Mutating a nanobody against a deazaflavin-dependent oxidoreductase

The target was a deazaflavin-dependent oxidoreductase of the nitroreductase family, from the Terrabacteria group of bacteria. The sequence used may be one domain of the protein.

Target: MPGDASDLGALAGVAIVRLTTIGRRTRRPRTVELWFAYHEGHIYLLGHPESNWVKNVSANPRVTLEMDDVTFEGAARLADSKRTQVYTLFQRKYGADQVSYWYGGEGAQRLAIEIVLQLAAH

Starting nanobody: QVQLVESGGGLVQTGDSLRLSCAASGRGVSRYSMGWFRQAPGKERELVAAISGSGGDTYYADFAKGRFTISRDNAKNMLYLRMSSLKPEDTAVYYCAANRYSILLFKAEWYKYWGQGTQVTVSS

Computed backbone of the complex, before any changes:
């Protein structure tokens, strides 16, 4: 189902996004399930620099996102200047204890990735 | 399309052990993340334990750590909760829950499919 702007706000509470990237070596689609946050029209992800999906979007920023049954096309970009804000968004959505447990504390930092979505006109 | 049926509840005494089972059916359910929740009268439904679709990751509420074990058998589409050292405060309806995602889910609102629940009553 192609997504539009009216879908984004309603989907902010969905637990998981399915992110499809193009494999940097294989050039084939690769899909992973990730936590995400929605903020002001964008989707935010946290990823370890050595993870395959982070390396894939560094090589090819075009992505597909699925939240629930709604699909969006978009482009990934590094949002390093927003990393603290993205952690706060994740803590608000998933809980500070969960973010600490799964992403670690100081020294176990993730890259913040902003997905700029291609939205259908409403 | 996905159905979950709990069994194994009953009346037990403080200190007893009990194993709950959940039979899952439906296309793709062997890959779904699953969890056990409980609800005592007048209280909100709360997470007991969660398990990833593969069974490789688990998460436990603080009250369950060291006493309860979540496990799954994906060949049989079964989810289990082994409870030991039961206390009267463990008295509740226990629910099996699932959603199509394979990674851990730990909030009730993130689970789409629910069983009808099985009563566990722990007497003093």
């Amino acid at each position: 189902m192609p997504g539009d702007a009216s879908d984004l706000g309603a989907l902010a509470g969905v637990a998981i996004v399915r992110l499809t990237t193009i494999g940097r070596r294989t050039r084939r689609p690769r899909t992973v399930e990730l936590w995400f946050a929605y903020h002001e029209g964008h989707i935010y992800l946290l990823g370890h620099p050595e993870s395959n999906w982070v390396k894939n979007v560094s090589a090819n920023p075009r992505v597909t996102l699925e939240m629930d049954d709604v699909t969006f096309e978009g482009a990934a970009r590094l949002a390093d200047s927003k990393r603290t804000q993205v952690y706060t968004l994740f803590q608000r959505k998933y809980g500070a204890d969960q973010v600490s447990y799964w992403y670690g504390g100081e020294g176990a930092q993730r890259l913040a990735i902003e997905i700029v979505l291609q939205l259908a006109a409403h | 399309q996905v159905q979950l049926v709990e069994s194994g509840g009953g009346l037990v005494q403080t200190g007893d052990s009990l194993r709950l089972s959940c039979a899952a059916s439906g296309r793709g359910v062997s890959r779904y993340s699953m969890g056990w929740f409980r609800q005592a009268p007048g209280k909100e439904r709360e997470l007991v334990a969660a398990i990833s679709g593969s069974g490789g990751d688990t998460y436990y509420a603080d009250f369950a750590k060291g006493r309860f074990t979540i496990s799954r058998d994906n060949a049989k589409n079964m989810l289990y909760l082994r409870m030991s050292s039961l206390k009267p405060e463990d008295t509740a309806v226990y629910y099996c829950a699932a959603n199509r995602y394979s990674i851990l889910l730990f909030k009730a609102e993130w689970y789409k499919y629910w069983g009808q629940g099985t009563q566990v009553t722990v007497s003093s």

The site included loop residues around the target's Ala15, Ile16, Trp35 and Asp68, strand residues such as Glu33, and helical residues between Arg92 and Trp102. The binder approached it with its CDR3 and CDR2 loops. Numbering is sequential along each chain rather than by an antibody scheme.

All structures, and all judgments of whether binding rose, fell or held, were computed rather than measured. Each trial mutated the best design so far, called the incumbent, and was compared with it.

Trial 1 made K107I in CDR3, where the binder's Lys107 hydrogen-bonded to the backbone of the target's Lys93. Predicted binding was far worse than that of the incumbent, and the variant could not be placed reliably on the target. An isoleucine side chain cannot donate a hydrogen bond, which probably cost the loop an anchor.

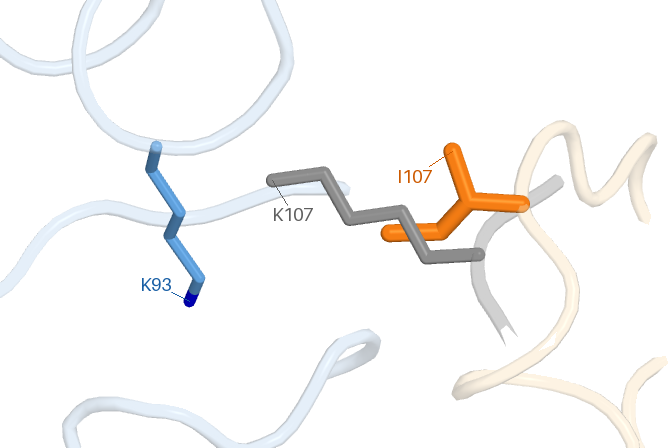
K107I beside the target's Lys93, with the old side chain gray, the new one orange and target residues blue. The close-ups each come from a single predicted structure, whose polar contacts are dashed; some don't hold up in repeat predictions, and the text doesn't count them.

Trial 2 combined Y101F+S102P in CDR3. The binder's Tyr101 lay against the target's Ile16 and Glu33 and hydrogen-bonded to the Asp68 backbone, while Ser102 bonded to Glu33 through both backbone and side chain. Following these mutations, modelled binding was greatly reduced, and no dependable pose emerged. Phenylalanine lacks the tyrosine hydroxyl, and proline has neither a hydroxyl nor a backbone NH, so either could have been responsible.

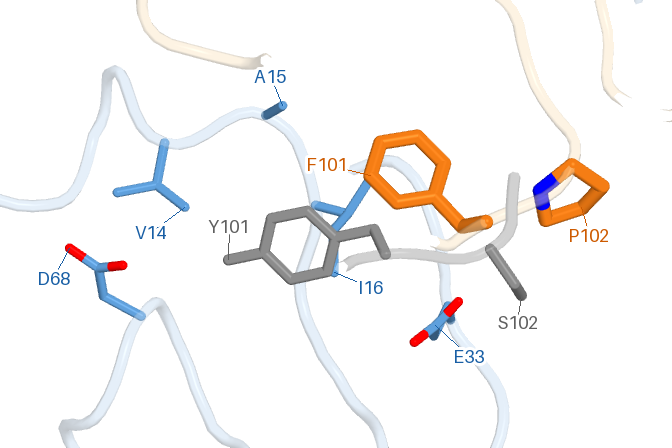
Y101F+S102P near the target's Ile16, Glu33 and Asp68.

Trial 3 introduced I103D. The binder's Ile103, in CDR3, rested on the target's Ile16 and Glu33 and made a backbone hydrogen bond to Glu33. The change was predicted to hurt badly, leaving the binder's position uncertain. Aspartate likely spoiled a hydrophobic contact while putting a negative charge beside the acidic Glu33.

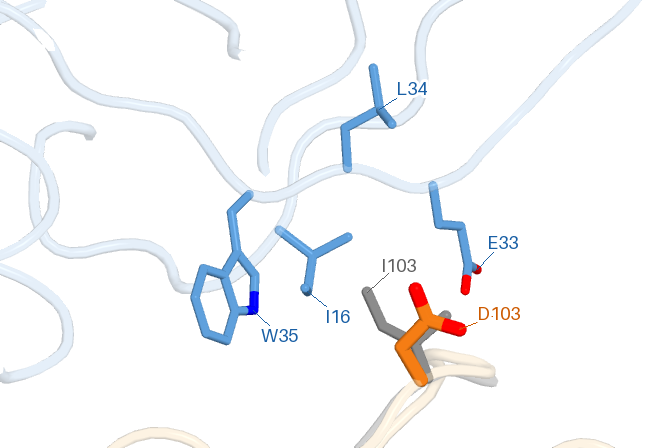
I103D overlaid on the incumbent's pose, with the target's Ile16, Glu33, Leu34 and Trp35.

Trial 4 paired S102R+W110F in CDR3. The binder's Ser102 held the target's Glu33, and Trp110 touched the target's Ala15 and Tyr94 and hydrogen-bonded to the Gly13 backbone. What the pair produced in the model was tighter binding, and it became the incumbent. Arg102 kept the backbone bond to Glu33, and Phe110 kept the packing without the Gly13 bond. The binder's Ile103 reached the target's Leu34, and its Leu104 and Thr58 gained backbone hydrogen bonds to the target's Trp35 and Tyr101, respectively, although its Arg100 lost a salt bridge to Glu66. A positive charge near Glu33 and a smaller ring may both have helped, but neither was tested alone.

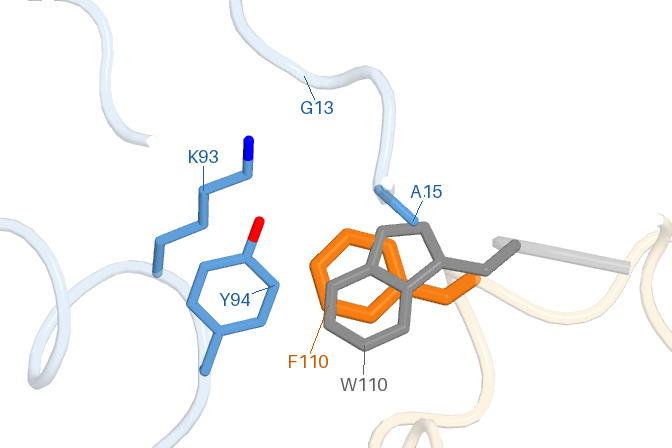
W110F among the target's Gly13, Ala15, Lys93 and Tyr94.

Trial 5 tested Y101H+L104P in CDR3. The binder's Tyr101 contacted the target's Ile16 and Glu33, while Leu104 leaned on the target's Trp102 and made the backbone bond to Trp35. The variant's engagement with the target was expected to fade. His101 touched only Ile16, and Pro104 stayed against Trp102 but lost the Trp35 bond. Proline's missing NH was a plausible cause, though this trial could not separate the mutations.

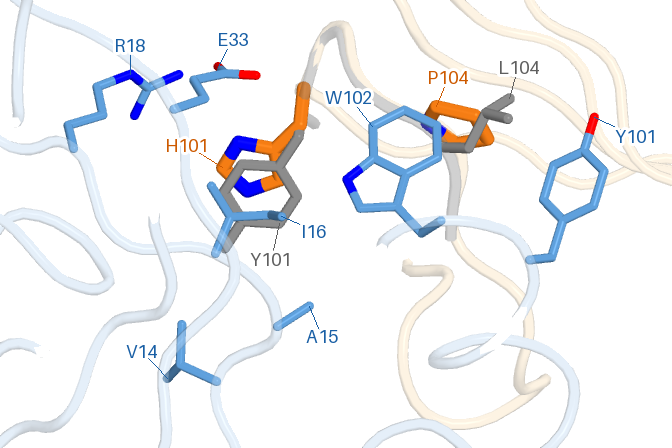
Y101H+L104P with the target's Ile16, Glu33, Tyr101 and Trp102.

Trial 6 made L104F+F110Y, altering the binder residue that met the target's Trp35 and Trp102 and the one that lay on Ala15 and Tyr94. Computed binding was worse than that of the incumbent. Phe104 touched the target's Tyr101 and Trp102 but lost the Trp35 bond, while Tyr110 kept its packing and added a hydrogen bond to the target's Lys93 backbone. The binder's Ile103 and Leu105 gained contact with Trp35 as Phe106 lost it. The bulkier ring at 104 may have shifted the loop, and the added contacts evidently did not compensate.

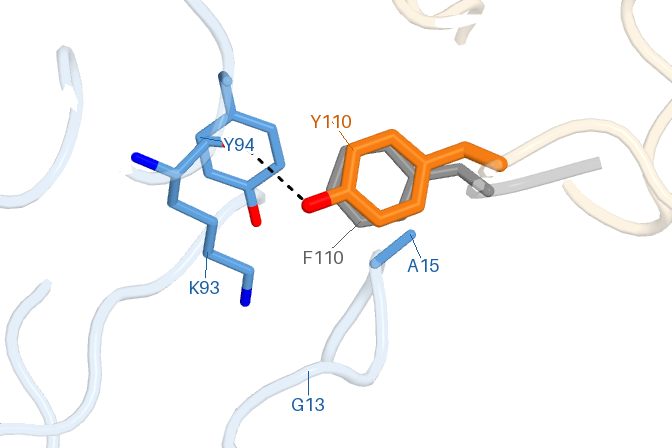
F110Y beside the target's Ala15, Lys93 and Tyr94.

Trial 7 introduced F106V in CDR3, where the binder's Phe106 sat against the target's Trp35 and Gln98. Following this mutation, predicted binding was enhanced, and the variant became the incumbent. Val106 touched only Gln98, and the contacts gained by the binder's Thr58, Ile103 and Leu104 in trial 4 disappeared. These losses did not explain the improvement.

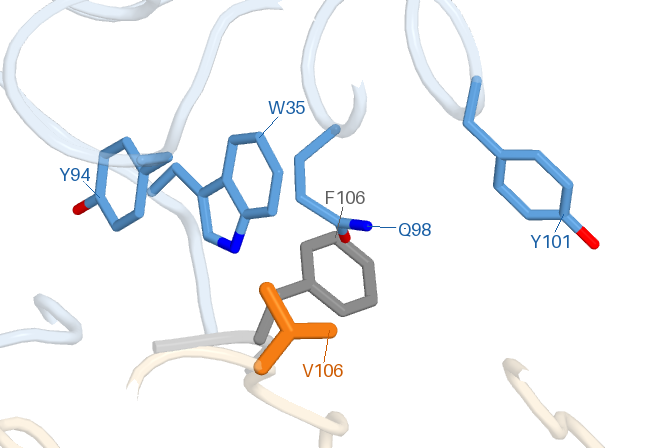
F106V near the target's Trp35, Tyr94, Gln98 and Tyr101.

Trial 8 combined Y101K+R102H. The binder's Tyr101 still lay on the target's Ile16 and Glu33, and Arg102 packed against Glu33 and bonded to it through the backbone. The change appeared in the model to hurt severely, and no trustworthy complex was obtained. Flexible lysine may have replaced a flat ring poorly, and the shorter, mostly neutral histidine may have suited Glu33 less than arginine did.

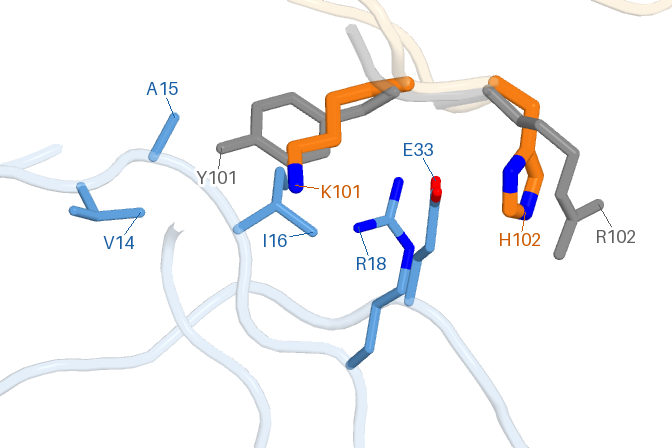
Y101K+R102H overlaid on the incumbent's pose, with the target's Ile16, Arg18 and Glu33.

Trial 9 paired Y101H+L105V in CDR3. The binder's Tyr101 touched the target's Ile16 and Glu33, and Leu105 touched Ala15 and Ile16. What this produced was tighter predicted binding, and both mutations were carried forward. His101 now covered Ala15 and Ile16, while Val105 met the target's Trp35. The binder's Ile103 regained Leu34 and Leu104 regained its Trp35 bond, though Arg100 lost a salt bridge to the target's Asp68. The two smaller side chains perhaps let the loop settle closer. Since His101 was acceptable here, proline looked the likelier problem in trial 5.

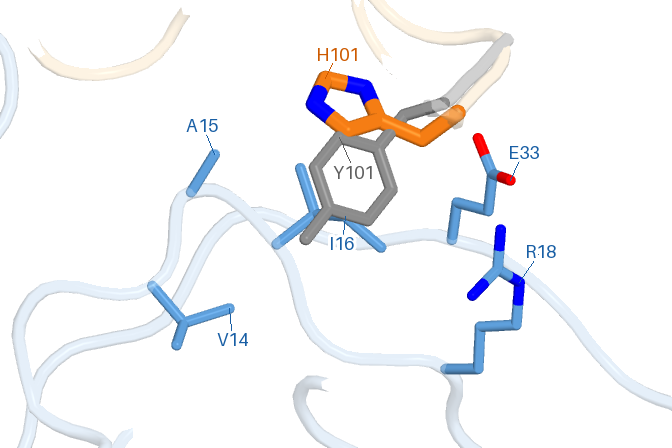
Y101H beside the target's Ala15, Ile16, Arg18 and Glu33.

Trial 10 tested D57H+V106F. The binder's Asp57, in CDR2, rested on the target's Trp102, and Val106 on Gln98. The variant's engagement with the target was expected to remain about steady, so the incumbent stayed. His57 kept the Trp102 contact, and Phe106 reached Trp35 as well as Gln98, while the binder's Val105 lost Trp35. One contact with that tryptophan may simply have replaced another.

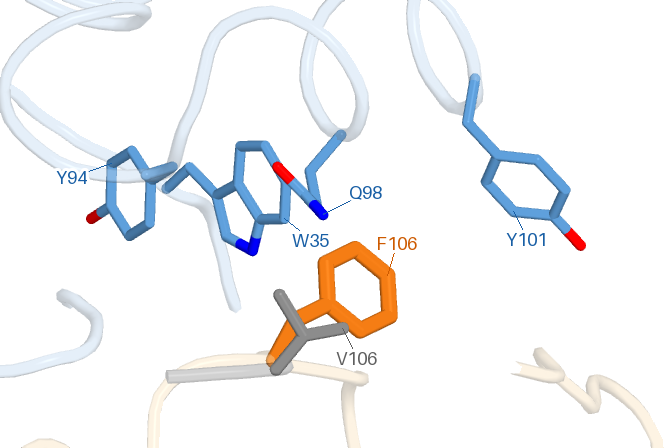
V106F near the target's Trp35, Tyr94 and Gln98.

Trial 11 made K107P. The binder's Lys107 by then hydrogen-bonded to the backbones of the target's Arg92 and Lys93 and lay along Tyr94. Modelled binding was far worse than that of the incumbent, with no credible placement of the binder. Like isoleucine, proline could not supply the amine that probably engaged exposed carbonyls at the end of this helix.

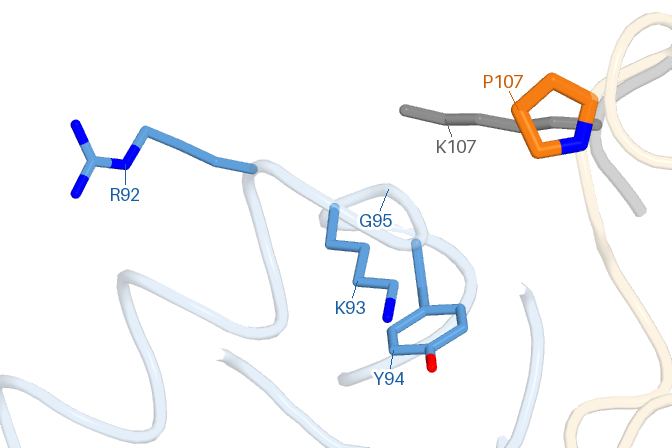
K107P overlaid on the incumbent's pose, with the target's Arg92, Lys93, Tyr94 and Gly95.

Trial 12 combined D57H+L104P. The binder's Asp57 and Leu104 both touched the target's Trp102, and Leu104 also made the backbone bond to Trp35. Following these mutations, computed binding was sharply reduced. His57 only grazed Trp102, Pro104 only grazed Trp35, and the binder's Val105 lost Trp35. D57H had appeared in a neutral variant in trial 10, so suspicion again fell on proline.

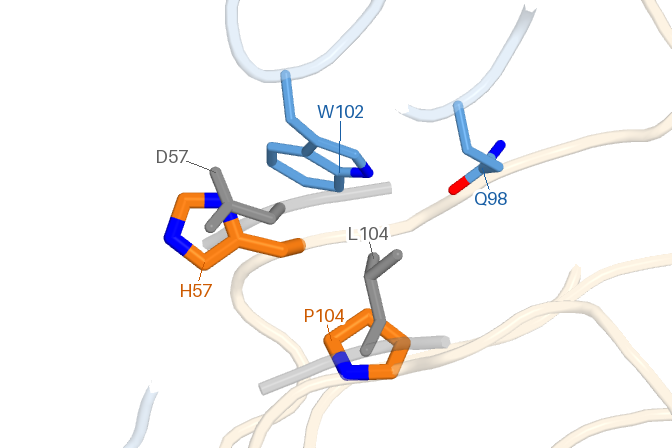
D57H+L104P near the target's Gln98 and Trp102.

Trial 13 paired K107S+K112E in CDR3. The binder's Lys107 held the target's Arg92, Lys93 and Tyr94, and Lys112 formed a salt bridge with the target's Asp68. The change was predicted to hurt greatly, and the pose could not be established. Serine was probably too short to reach the helix backbone, and glutamate may have repelled Asp68. Either could have sufficed.

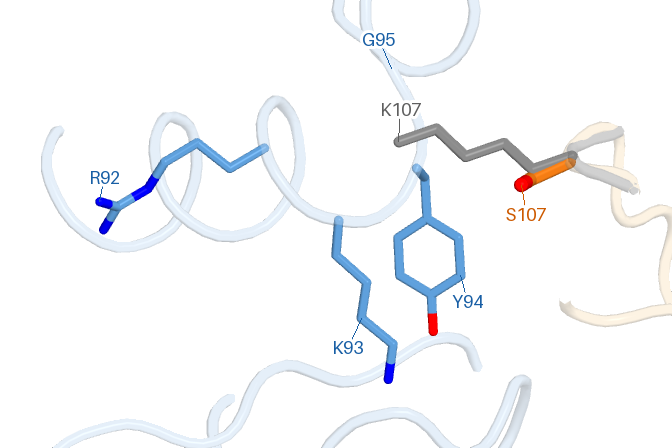
K107S overlaid on the incumbent's pose, with the target's Arg92, Lys93 and Tyr94.

Trial 14 introduced L104P alone, replacing the binder's leucine that bonded to the target's Trp35 and lay on Trp102. What it produced in the model was much weaker binding. Pro104 scarcely reached Trp35, and the binder's Arg100 and Ile103 lost backbone bonds to the target's Arg18 and Glu33, while His101 left Ala15. Proline was thus enough to cause a large predicted loss, apparently by disturbing the neighboring stretch of loop as well.

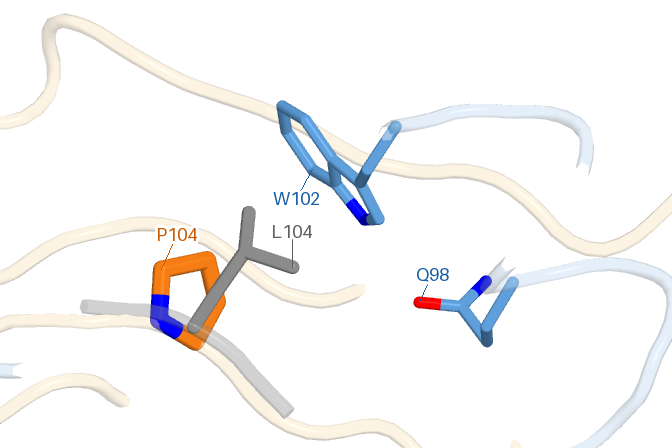
L104P with the target's Gln98 and Trp102.

Trial 15 tested Y59F+L104Q. The binder's Tyr59, in CDR2, hydrogen-bonded to the target's Gln98 and packed against Gln98 and Tyr101, while Leu104 met Trp35 and Trp102. The variant's engagement with the target was expected to fade markedly. Phe59 kept the packing without the hydrogen bond, and Gln104 kept Trp102 but lost the Trp35 bond. The binder's Arg100, His101 and Val105 also lost their hold on the target's Arg18, Ala15 and Trp35, respectively. Both the missing hydroxyl and the polar side chain at 104 may have contributed.

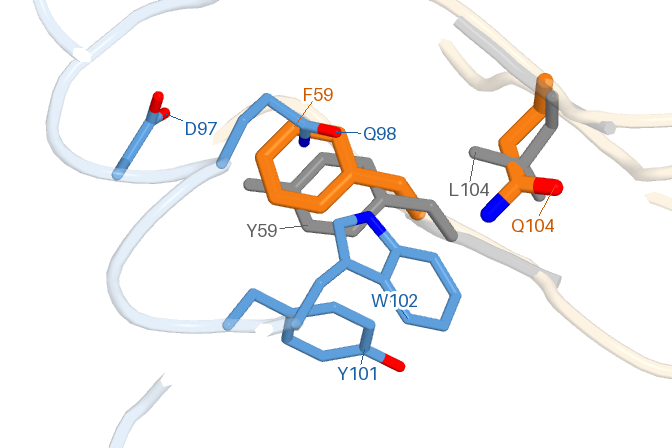
Y59F+L104Q among the target's Gln98, Tyr101 and Trp102.

Trial 16 made Y59Q, replacing the binder's tyrosine that bonded to the target's Gln98 and lay against the target's Tyr101. Predicted binding was better than that of the incumbent, and the mutation was kept. Gln59 preserved those contacts and added the target's Trp102, while the binder's Val105 gained Tyr94. Unlike phenylalanine, glutamine could still hydrogen-bond, and its flexibility may have allowed a closer fit to the helix.

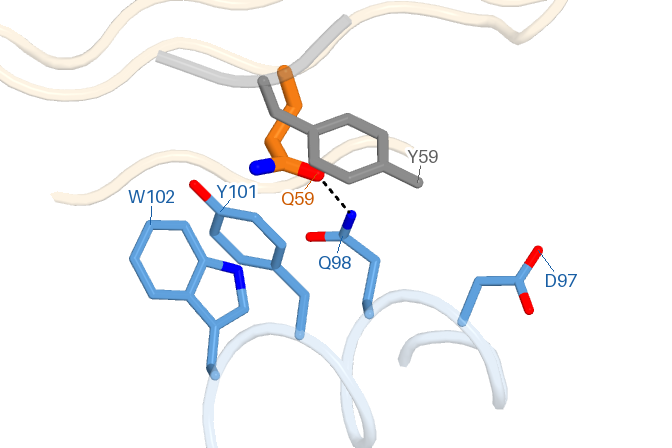
Y59Q beside the target's Asp97, Gln98, Tyr101 and Trp102.

The best design carried Y59Q+Y101H+S102R+L105V+F106V+W110F. It had a confidently modelled interface and was predicted to bind far better than the starting nanobody.

Final nanobody: QVQLVESGGGLVQTGDSLRLSCAASGRGVSRYSMGWFRQAPGKERELVAAISGSGGDTQYADFAKGRFTISRDNAKNMLYLRMSSLKPEDTAVYYCAANRHRILVVKAEFYKYWGQGTQVTVSS

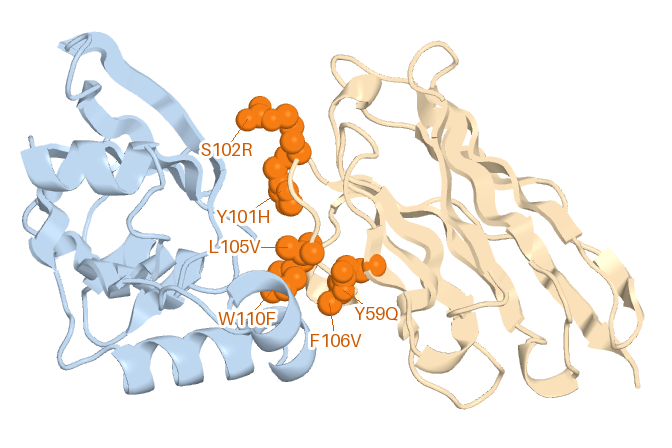
The final complex, with the target pale blue, the binder pale orange and side chains differing from the start shown as orange spheres.

Overall, the predictions favored a CDR3 whose backbone at positions 102 to 104 hydrogen-bonded to the target's Glu33 and Trp35. The binder's Arg102 ended in a salt bridge with Glu33, and Arg100 in one with Asp69, while hydrophobic Ile103 covered the target's Ile16 and Leu34. Every variant that replaced the binder's Leu104 or Lys107 fared worse, which argued for keeping leucine at the former and a long, amine-tipped side chain at the latter to reach the target's Arg92 and Lys93 backbones.

Around these anchors, the predictions favored smaller side chains than the binder began with: histidine at 101, valine at 105 and 106, and phenylalanine at 110, although only Val106 was tested alone. In CDR2, they favored glutamine at 59, able both to bond to the target's Gln98 and to pack against its aromatic neighbors. They weighed against proline at the CDR3 anchors, acidic residues facing the target's Glu33 or Asp68, and judging a mutation merely by the contacts it added.